The starting design was a nanobody that sat against a largely helical face of a PIN domain protein from Bacteroidales, using framework residues as well as all three CDRs.

Target sequence: MGYLFDTNIFITAKNQLPADVWPTFWLRMSELILDGKVFTSTKVREEIERGNDELTLWMTQNHVPGFYIELDREILAQYAETLNWAKGNAVFSSTALDEYANVADSYLVATAAAKGMTLVTFEKSNPLSKRRVMIPDACSAIGVRYCDLNTALREMNVVI

Starting nanobody: QVQLVETGGGLVQAGGSLRLSCAASGNIDSIIIMGWFRQAPGKQRELVAAIPYGRDTFYADSVKGRFTISRDNTKGSVYLQMNSLKPEDTAVYYCAAFGPSSRSSVDLYWGRGTQVTVSS

A model of the two together, with the target as the first chain:
């Protein structure tokens, strides 16, 4: 259905694929957004807006209605589910639980679950981590598909 | 097994302020998220603001900068400070809580609602 991008997808791309050297990448990303294939959350929007830089401007110029997924009742229910799962998992420290509840990661997992989207992230599974809830592990627990950027681009038939 | 009681609604002129309060009782330690929804006549109930366990908060774009949600976890209370009110804020405001239930991992509990009317 759709691909939900975390903040680090955009930030890493800005830092490693700057538009003056890689203009085709950013054109193709704009096309995916305009075609309604790529989405992100309002929490990601807030994080990017705090940077107040060329990425902020690019995001403002390159979106359609619905690109930023707003929190609704369905997403909030999934947010409660993923937080409940984390609290019930004996591996996680209280600090890890507090962090998970206060960062965009848990919101993104909830959004992907509620909307049937594939969450796109560079994070790797680490189910024994006491200090941090990893996006892939949270996704697996709630039944959310996840993949990295290259996998998402291949599935969307994007060749730069 | 969570009961929610809203107070603080009423009639206010545009530009004015109101503070809504919601008291939770019952198994309040199990509550994961508290929030406020609203429903205007002929419209679906929509999320206004939410405050999960922890310090993060969420606001609908239409109220951001004007409304502030806060939570007292020791009392099981949630508050909505509503400033710079507009006629489009007129609605029944419902307190909501998400917490575990016997039938599912998480369930949604509602208060009875409190009317907010903003006159022009």
């Amino acid at each position: 259905m759709g691909y939900l991008f975390d903040t680090n997808i955009f930030i890493t791309a800005k830092n490693q694929l700057p538009a003056d050297v890689w203009p085709t990448f950013w054109l193709r990303m704009s096309e995916l957004i305009l075609d309604g294939k790529v989405f992100t959350s309002t929490k990601v929007r807030e994080e990017i807006e705090r940077g107040n830089d060329e990425l902020t401007l690019w995001m403002t110029q390159n979106h359609v209605p619905g690109f930023y997924i707003e929190l609704d009742r369905e997403i909030l229910a999934q947010y409660a589910e993923t937080l409940n799962w984390a609290k019930g998992n004996a591996v996680f420290s209280s600090t890890a639980l507090d962090e998970y509840a206060n960062v965009a990661d848990s919101y993104l997992v909830a959004t992907a679950a509620a909307k049937g989207m594939t969450l796109v992230t560079f994070e790797k599974s680490n189910p024994l981590s006491k200090r941090r809830v990893m996006i892939p592990d949270a996704c697996s627990a709630i039944g959310v598909r996840y993949c990295d950027l290259n996998t998402a681009l291949r599935e969307m038939n994007v060749v730069i | 097994q969570v009961q929610l009681v809203e107070t603080g609604g009423g009639l206010v002129q545009a530009g004015g302020s109101l503070r809504l309060s919601c008291a939770a009782s019952g198994n309040i330690d199990s509550i994961i998220i508290m929030g406020w929804f609203r429903q205007a006549p002929g419209k679906q109930r929509e999320l206004v603001a939410a405050i999960p366990y922890g310090r993060d908060t969420f606001y609908a774009d239409s109220v951001k900068g004007r409304f502030t949600i806060s939570r007292d976890n020791t009392k099981g209370s949630v508050y909505l400070q509503m400033n710079s009110l507009k006629p489009e804020d007129t609605a029944v405001y419902y307190c909501a809580a998400f917490g575990p239930s016997s039938r599912s991992s998480v369930d949604l509990y509602w208060g009875r609602g409190t009317q907010v009317t903003v006159s022009s």

The structures and binding outcomes described here are computational predictions, and none has been measured. Numbering is sequential along each chain and follows no antibody scheme.

At the centre, binder I33, F37, L47, A50 and F98 surrounded target L76, while binder I32 and V106 covered A80 and N84 further along the same helix. CDR2 reached target K43 and N102, and framework D61 and K64 formed salt bridges with target R45 and E46, respectively. Each trial mutated the incumbent, the best nanobody so far, and was compared with it.

Trial 1 made S105N, at a CDR3 serine that only grazed target E81. The modelled interaction was essentially unchanged, and the starting design stayed. The asparagine brushed target E81 and N84, probably too lightly to matter, and a new salt bridge from binder R55 to target D98 brought no evident benefit.

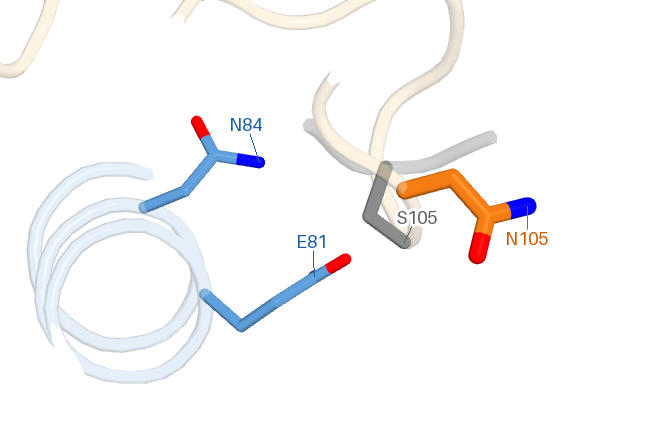
S105N beside target E81 and N84, with the old side chain in gray, the new one in orange and target residues in blue. Only one of the repeated predictions is pictured each time, with dashes for its possible hydrogen bonds; only those that persist from model to model count as bonds in the text.

Trial 2 combined G54T/F58D in CDR2, where the glycine had scarcely reached target N102 and the phenylalanine had rested on L71. The model saw neither gain nor loss, so the pair was dropped. T54 packed against target A101 and hydrogen-bonded to N102, while D58 made a salt bridge with K43 and a hydrogen bond to Y107. However, binder D56 lost its own bridge to K43, and both it and R55 lost backbone bonds to N102, suggesting an even trade.

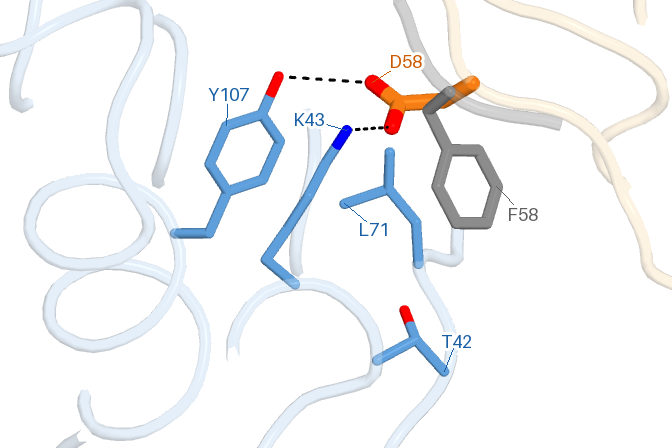
F58D with target T42, K43, L71 and Y107.

In trial 3, P100A replaced a CDR3 proline in marginal contact with target N84. This was a predicted gain and became the incumbent. The alanine itself hardly touched N84, but binder S102 and R103 now made backbone hydrogen bonds to it. Removing the proline's constraint probably let the loop settle against the helix.

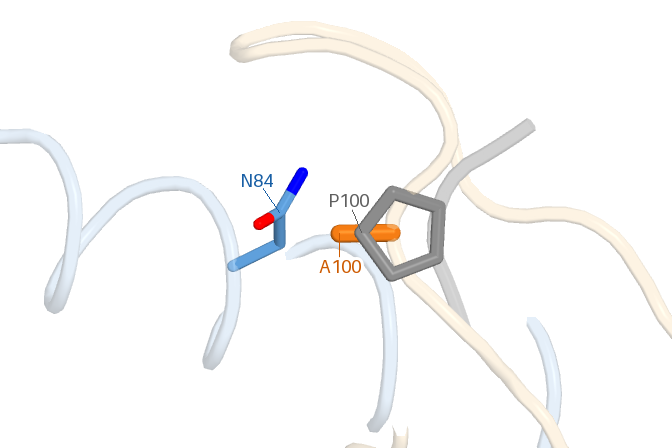
P100A beside target N84.

Trial 4, R103P, changed an arginine that had a backbone hydrogen bond to target N84 and also bonded to the backbone of G88. Predicted binding held level, and the arginine was retained. Proline preserved the N84 bond but not the one to G88, which therefore seemed to contribute little.

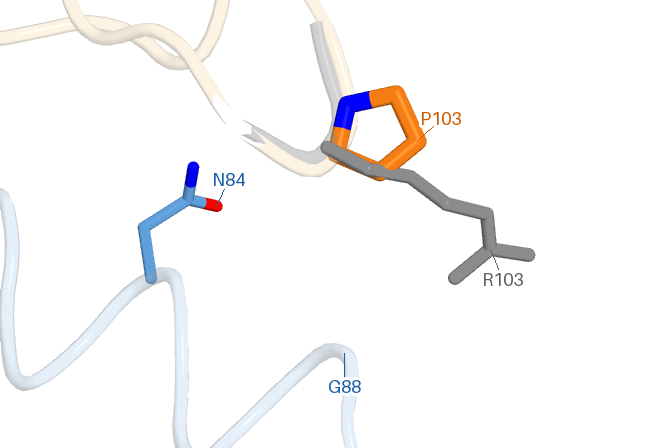
R103P with target N84 and G88.

Trial 5 introduced I33V/L108E. In CDR1, I33 had touched target L76, Y79 and A80; in CDR3, L108 had lain against target R73. The modelled interaction got stronger, and both mutations were carried forward. The valine still met L76 and Y79, while the glutamate formed a salt bridge with R73. Elsewhere, binder D61 picked up a salt bridge to target R45 and a backbone bond to E70. Giving R73 an opposite charge is an attractive explanation, although the two mutations were not separated.

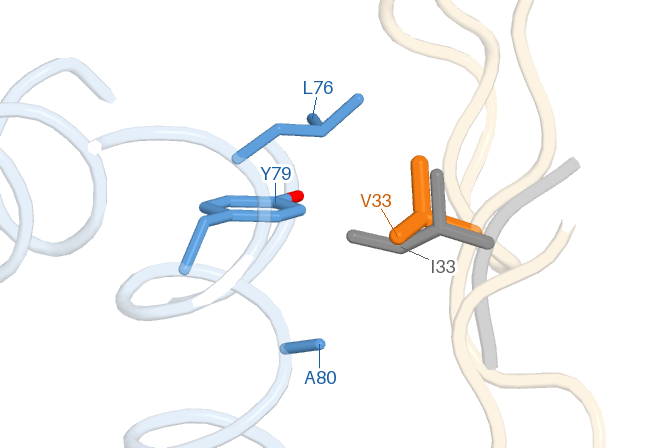
I33V with target L76, Y79 and A80.

Trial 6 tested V106M at a CDR3 valine that nestled against target A80, E81 and N84, with a backbone hydrogen bond to E81. By the model, binding was about as likely as before, and valine stayed. Methionine kept only the packing on A80 and E81. New contacts elsewhere, including binder F98 against target R73, may have made up the difference.

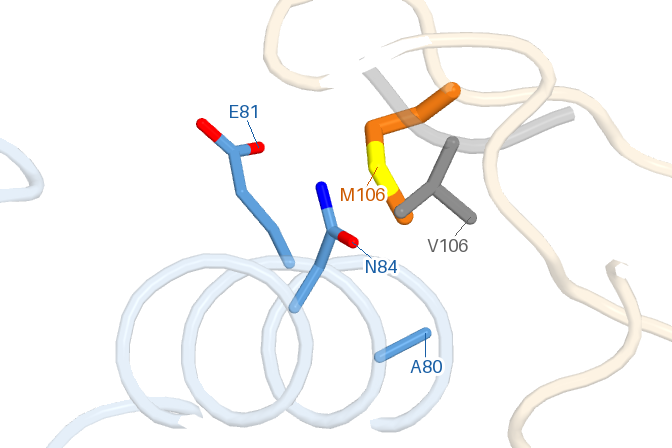
V106M with target A80, E81 and N84.

Trial 7 was I32L/S105I. The CDR1 isoleucine had covered target A80, L83 and N84, and the serine by now had a backbone hydrogen bond to N84. The prediction hardly moved, so neither was adopted. L32 exchanged target L83 for K87, while I105 lost the bond and merely skimmed N84. The changes could have been individually neutral or could have cancelled.

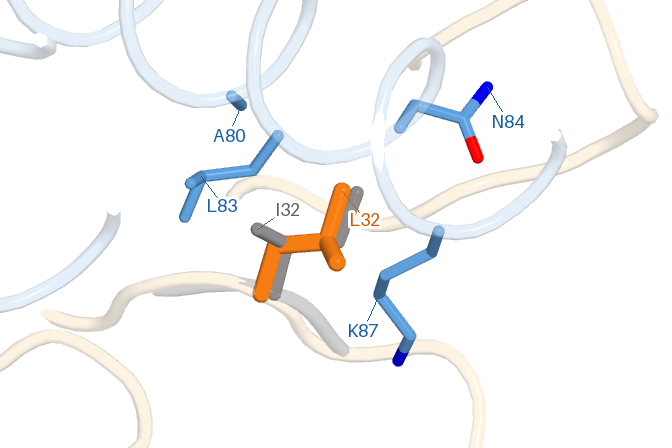
I32L with target A80, L83, N84 and K87.

Trial 8 returned to S105N, this time with the serine's backbone bond to target N84 in place. There was no appreciable predicted change, and the incumbent stood. Asparagine gave up the bond for glancing contacts with target E81 and N84, implying that this particular bond was dispensable.

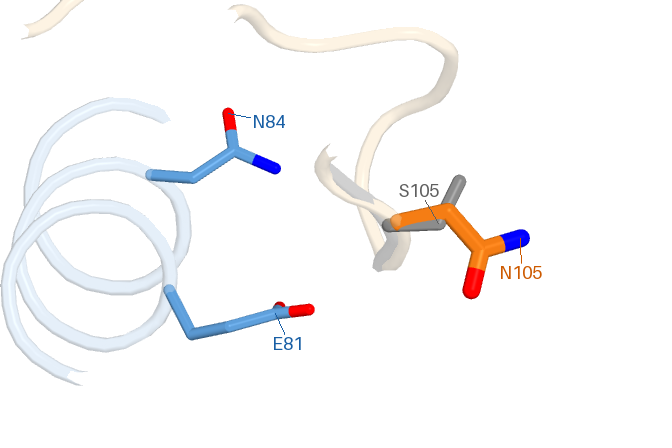
S105N near target E81 and N84.

Trial 9 brought together I32L/G54T. I32 still lay on target A80, L83 and N84, while G54 only brushed target D98 and N102. The resulting design was more likely to bind, by the model, and took over as incumbent. L32 again reached K87 in place of L83, and T54 packed against target D98 and A101 and hydrogen-bonded to N102. Threonine plausibly filled space that glycine had left empty while offering the amide a hydroxyl. Each mutation had appeared earlier in a neutral pair with a different partner, so neither could take sole credit.

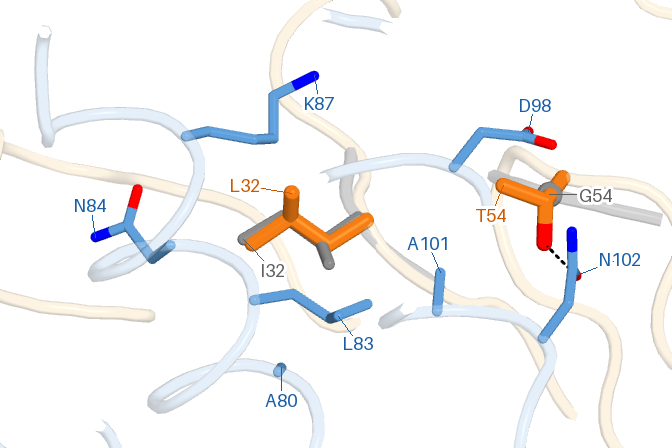
I32L/G54T with target A80, L83, N84, K87, D98, A101 and N102.

In trial 10, R55G/R103P removed two arginines, the first lightly touching target N102 and the second making a backbone bond to N84. The modelled interaction remained comparable, and the pair was set aside. G55 had no persistent target contact, whereas P103 maintained the bond. Binder D56 and V106 lost backbone bonds to target N102 and E81, respectively; the contacts do not explain why this cost so little.

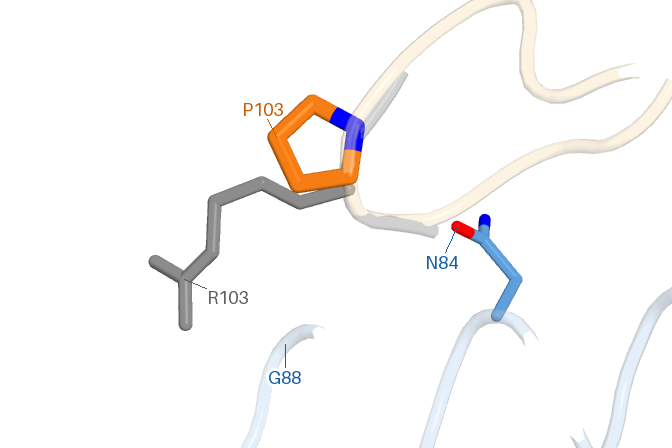
R103P beside target N84 and G88.

Trial 11 made R103P/S104T, changing the arginine bonded to target N84 and a neighbouring serine at the fringe of E81 and N84. The result was a predicted tie, leaving the incumbent in place. Proline kept the backbone bond and threonine remained just as peripheral, as one would expect if this stretch of CDR3 worked mainly through its backbone.

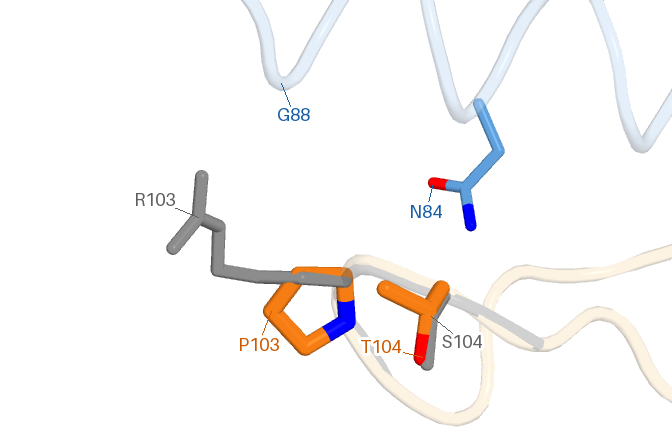
R103P/S104T with target N84 and G88.

Trial 12 tried L32A/R103Q. The leucine had spanned target A80, N84 and K87, and the arginine had its backbone bond to N84. The model made this design less likely to bind, and it was discarded. A32 reached only A80, Q103 made no lasting contact, and binder S102 also lost its bond to target N84. Reduced coverage of that end of the helix was a likely cause, though either mutation could have contributed.

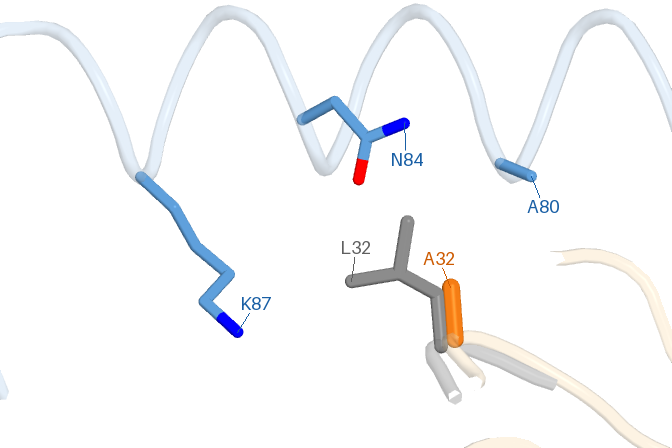
L32A with target A80, N84 and K87.

Trial 13, T54G/E108L, restored two starting residues. T54 had packed against target D98 and A101 and bonded to N102, and E108 had paired with target R73. The modelled interaction weakened, so the reversions were rejected. Glycine scarcely met N102, and leucine touched R73 without complementing its charge. The loss of these polar interactions probably mattered, but their shares could not be separated.

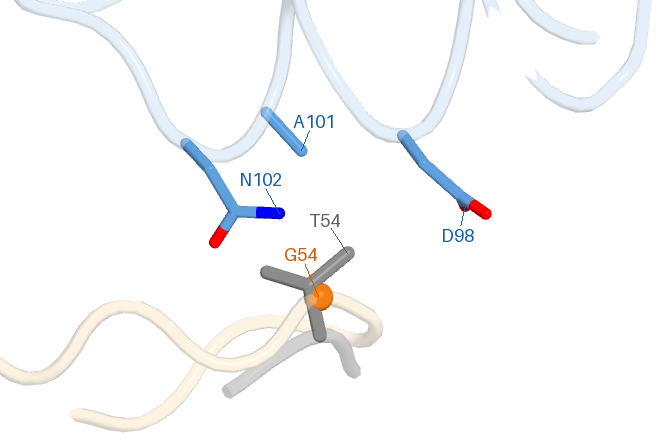
T54G with target D98, A101 and N102.

Trial 14 made L32S alone, at the leucine lying across target A80, N84 and K87. A predicted loss followed, and leucine was kept. Serine touched A80 and even hydrogen-bonded to N84, but it fell short of K87, and binder S102 again lost its backbone bond to N84. A small polar group apparently could not replace the broader nonpolar cover, which may also have helped to position CDR3.

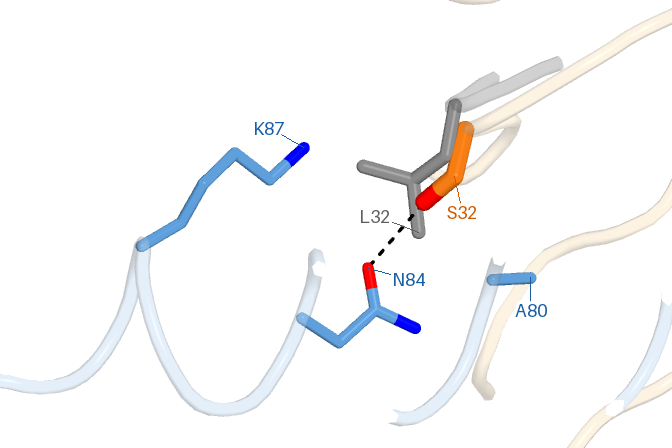
L32S with target A80, N84 and K87.

Trial 15 introduced D56S/F58A in CDR2. The aspartate had a salt bridge to target K43 and hydrogen bonds to N102 and Y107, while the phenylalanine leaned on target L71. Predicted binding was much the same, and the incumbent remained. Serine kept the hydrogen bonds without the salt bridge, and alanine only grazed K43 and L71. Neither the charge nor the aromatic ring seemed essential here.

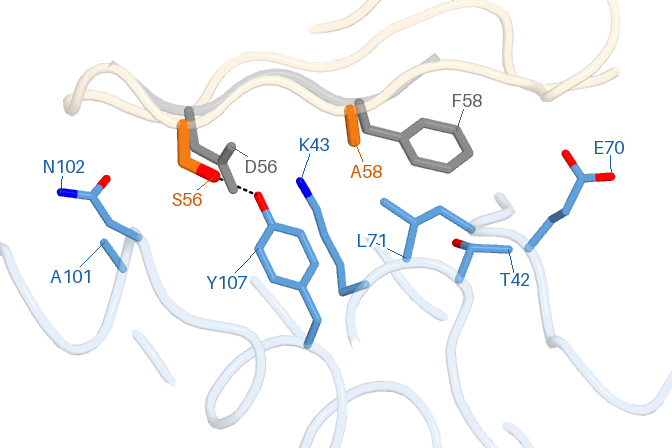
D56S/F58A among target residues including K43, L71, N102 and Y107.

Trial 16 was Y53R/E108P. In the incumbent, the CDR2 tyrosine rested on target L83 and K87, and the glutamate formed its salt bridge with R73. The modelled interaction became far weaker, and both mutations were dropped. R53 found no stable partner, P108 touched R73 without a charge pair, and binder L32 lost contact with target K87. Arginine may have been ill suited to a patch containing lysine, and proline may have distorted the base of CDR3, but neither effect was isolated.

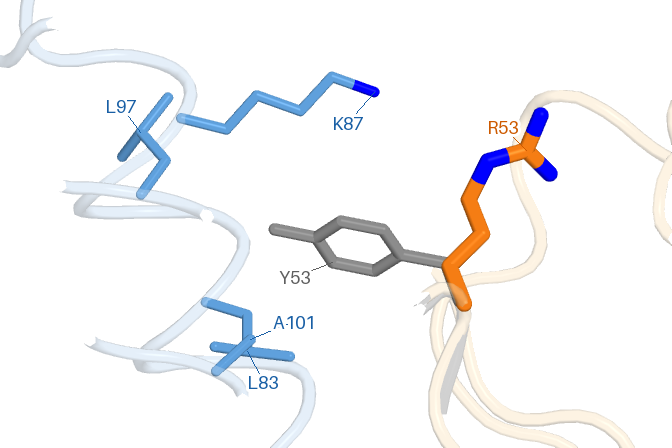
Y53R with target L83, K87, L97 and A101.

In trial 17, T54L replaced the threonine that packed against target D98 and A101 and hydrogen-bonded to N102. Binding became less likely, by the model, so threonine stayed. Leucine retained the packing but could not make the hydrogen bond. This pointed to a role for the hydroxyl, although leucine's extra bulk might also have counted against it.

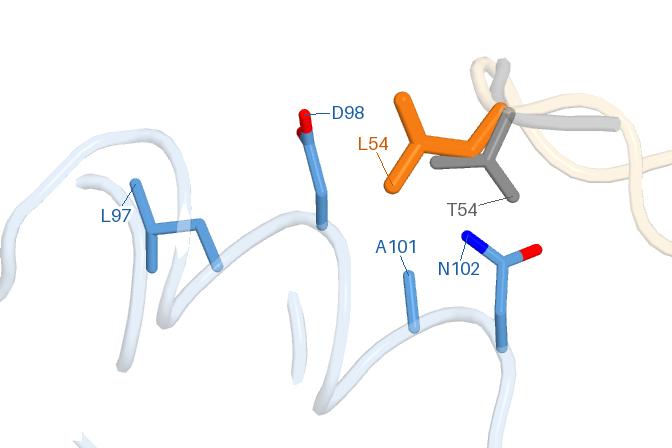
T54L with target L97, D98, A101 and N102.

Trial 18 revisited R103P alone, at the arginine with a backbone bond to target N84. The prediction was effectively unchanged, and the mutation was not kept. The bond survived once more, presumably through the carbonyl, since proline has no amide hydrogen to donate.

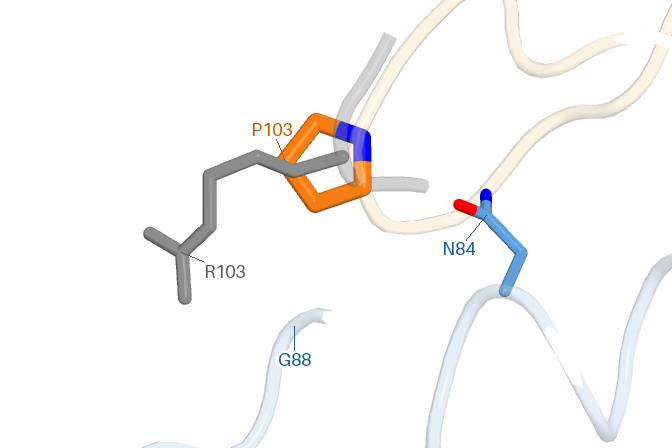
R103P near target N84 and G88.

The best design overall was the one from trial 9, carrying I32L/I33V/G54T/P100A/L108E. By the model it was far more likely to bind than the starting nanobody, and its interface was predicted with confidence.

Final nanobody: QVQLVETGGGLVQAGGSLRLSCAASGNIDSILVMGWFRQAPGKQRELVAAIPYTRDTFYADSVKGRFTISRDNTKGSVYLQMNSLKPEDTAVYYCAAFGASSRSSVDEYWGRGTQVTVSS

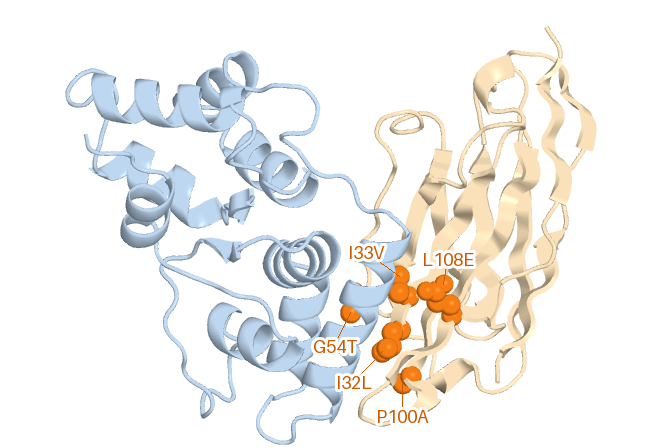
The whole final complex, with the target in pale blue, the binder in pale orange and side chains that differ from the start as orange spheres.

For this target, the predictions favored a hydrophobic cradle around L76, Y79 and A80, supplied by binder V33, F37, L47, A50, P52 and F98, although of these only position 33 was varied. Around it, they favored a leucine-sized nonpolar side chain at binder position 32, spanning target A80 to K87, and a threonine at 54 that could both pack and bond to target N102. The best design also had tyrosine at 53 over target L83 and K87 and glutamate at 108 opposite target R73, though both were tested only in pairs. Alanine was preferred to proline at 100, apparently letting the CDR3 backbone engage target N84.

Binder positions 55, 56, 58, 104, 105 and 106 tolerated the substitutions tried, as 103 tolerated proline, without predicted benefit. The predictions argued against shrinking position 32, replacing T54 with a larger, purely hydrophobic side chain, and giving up the charge at 108 together with either the threonine at 54 or, most of all, the aromatic ring at 53.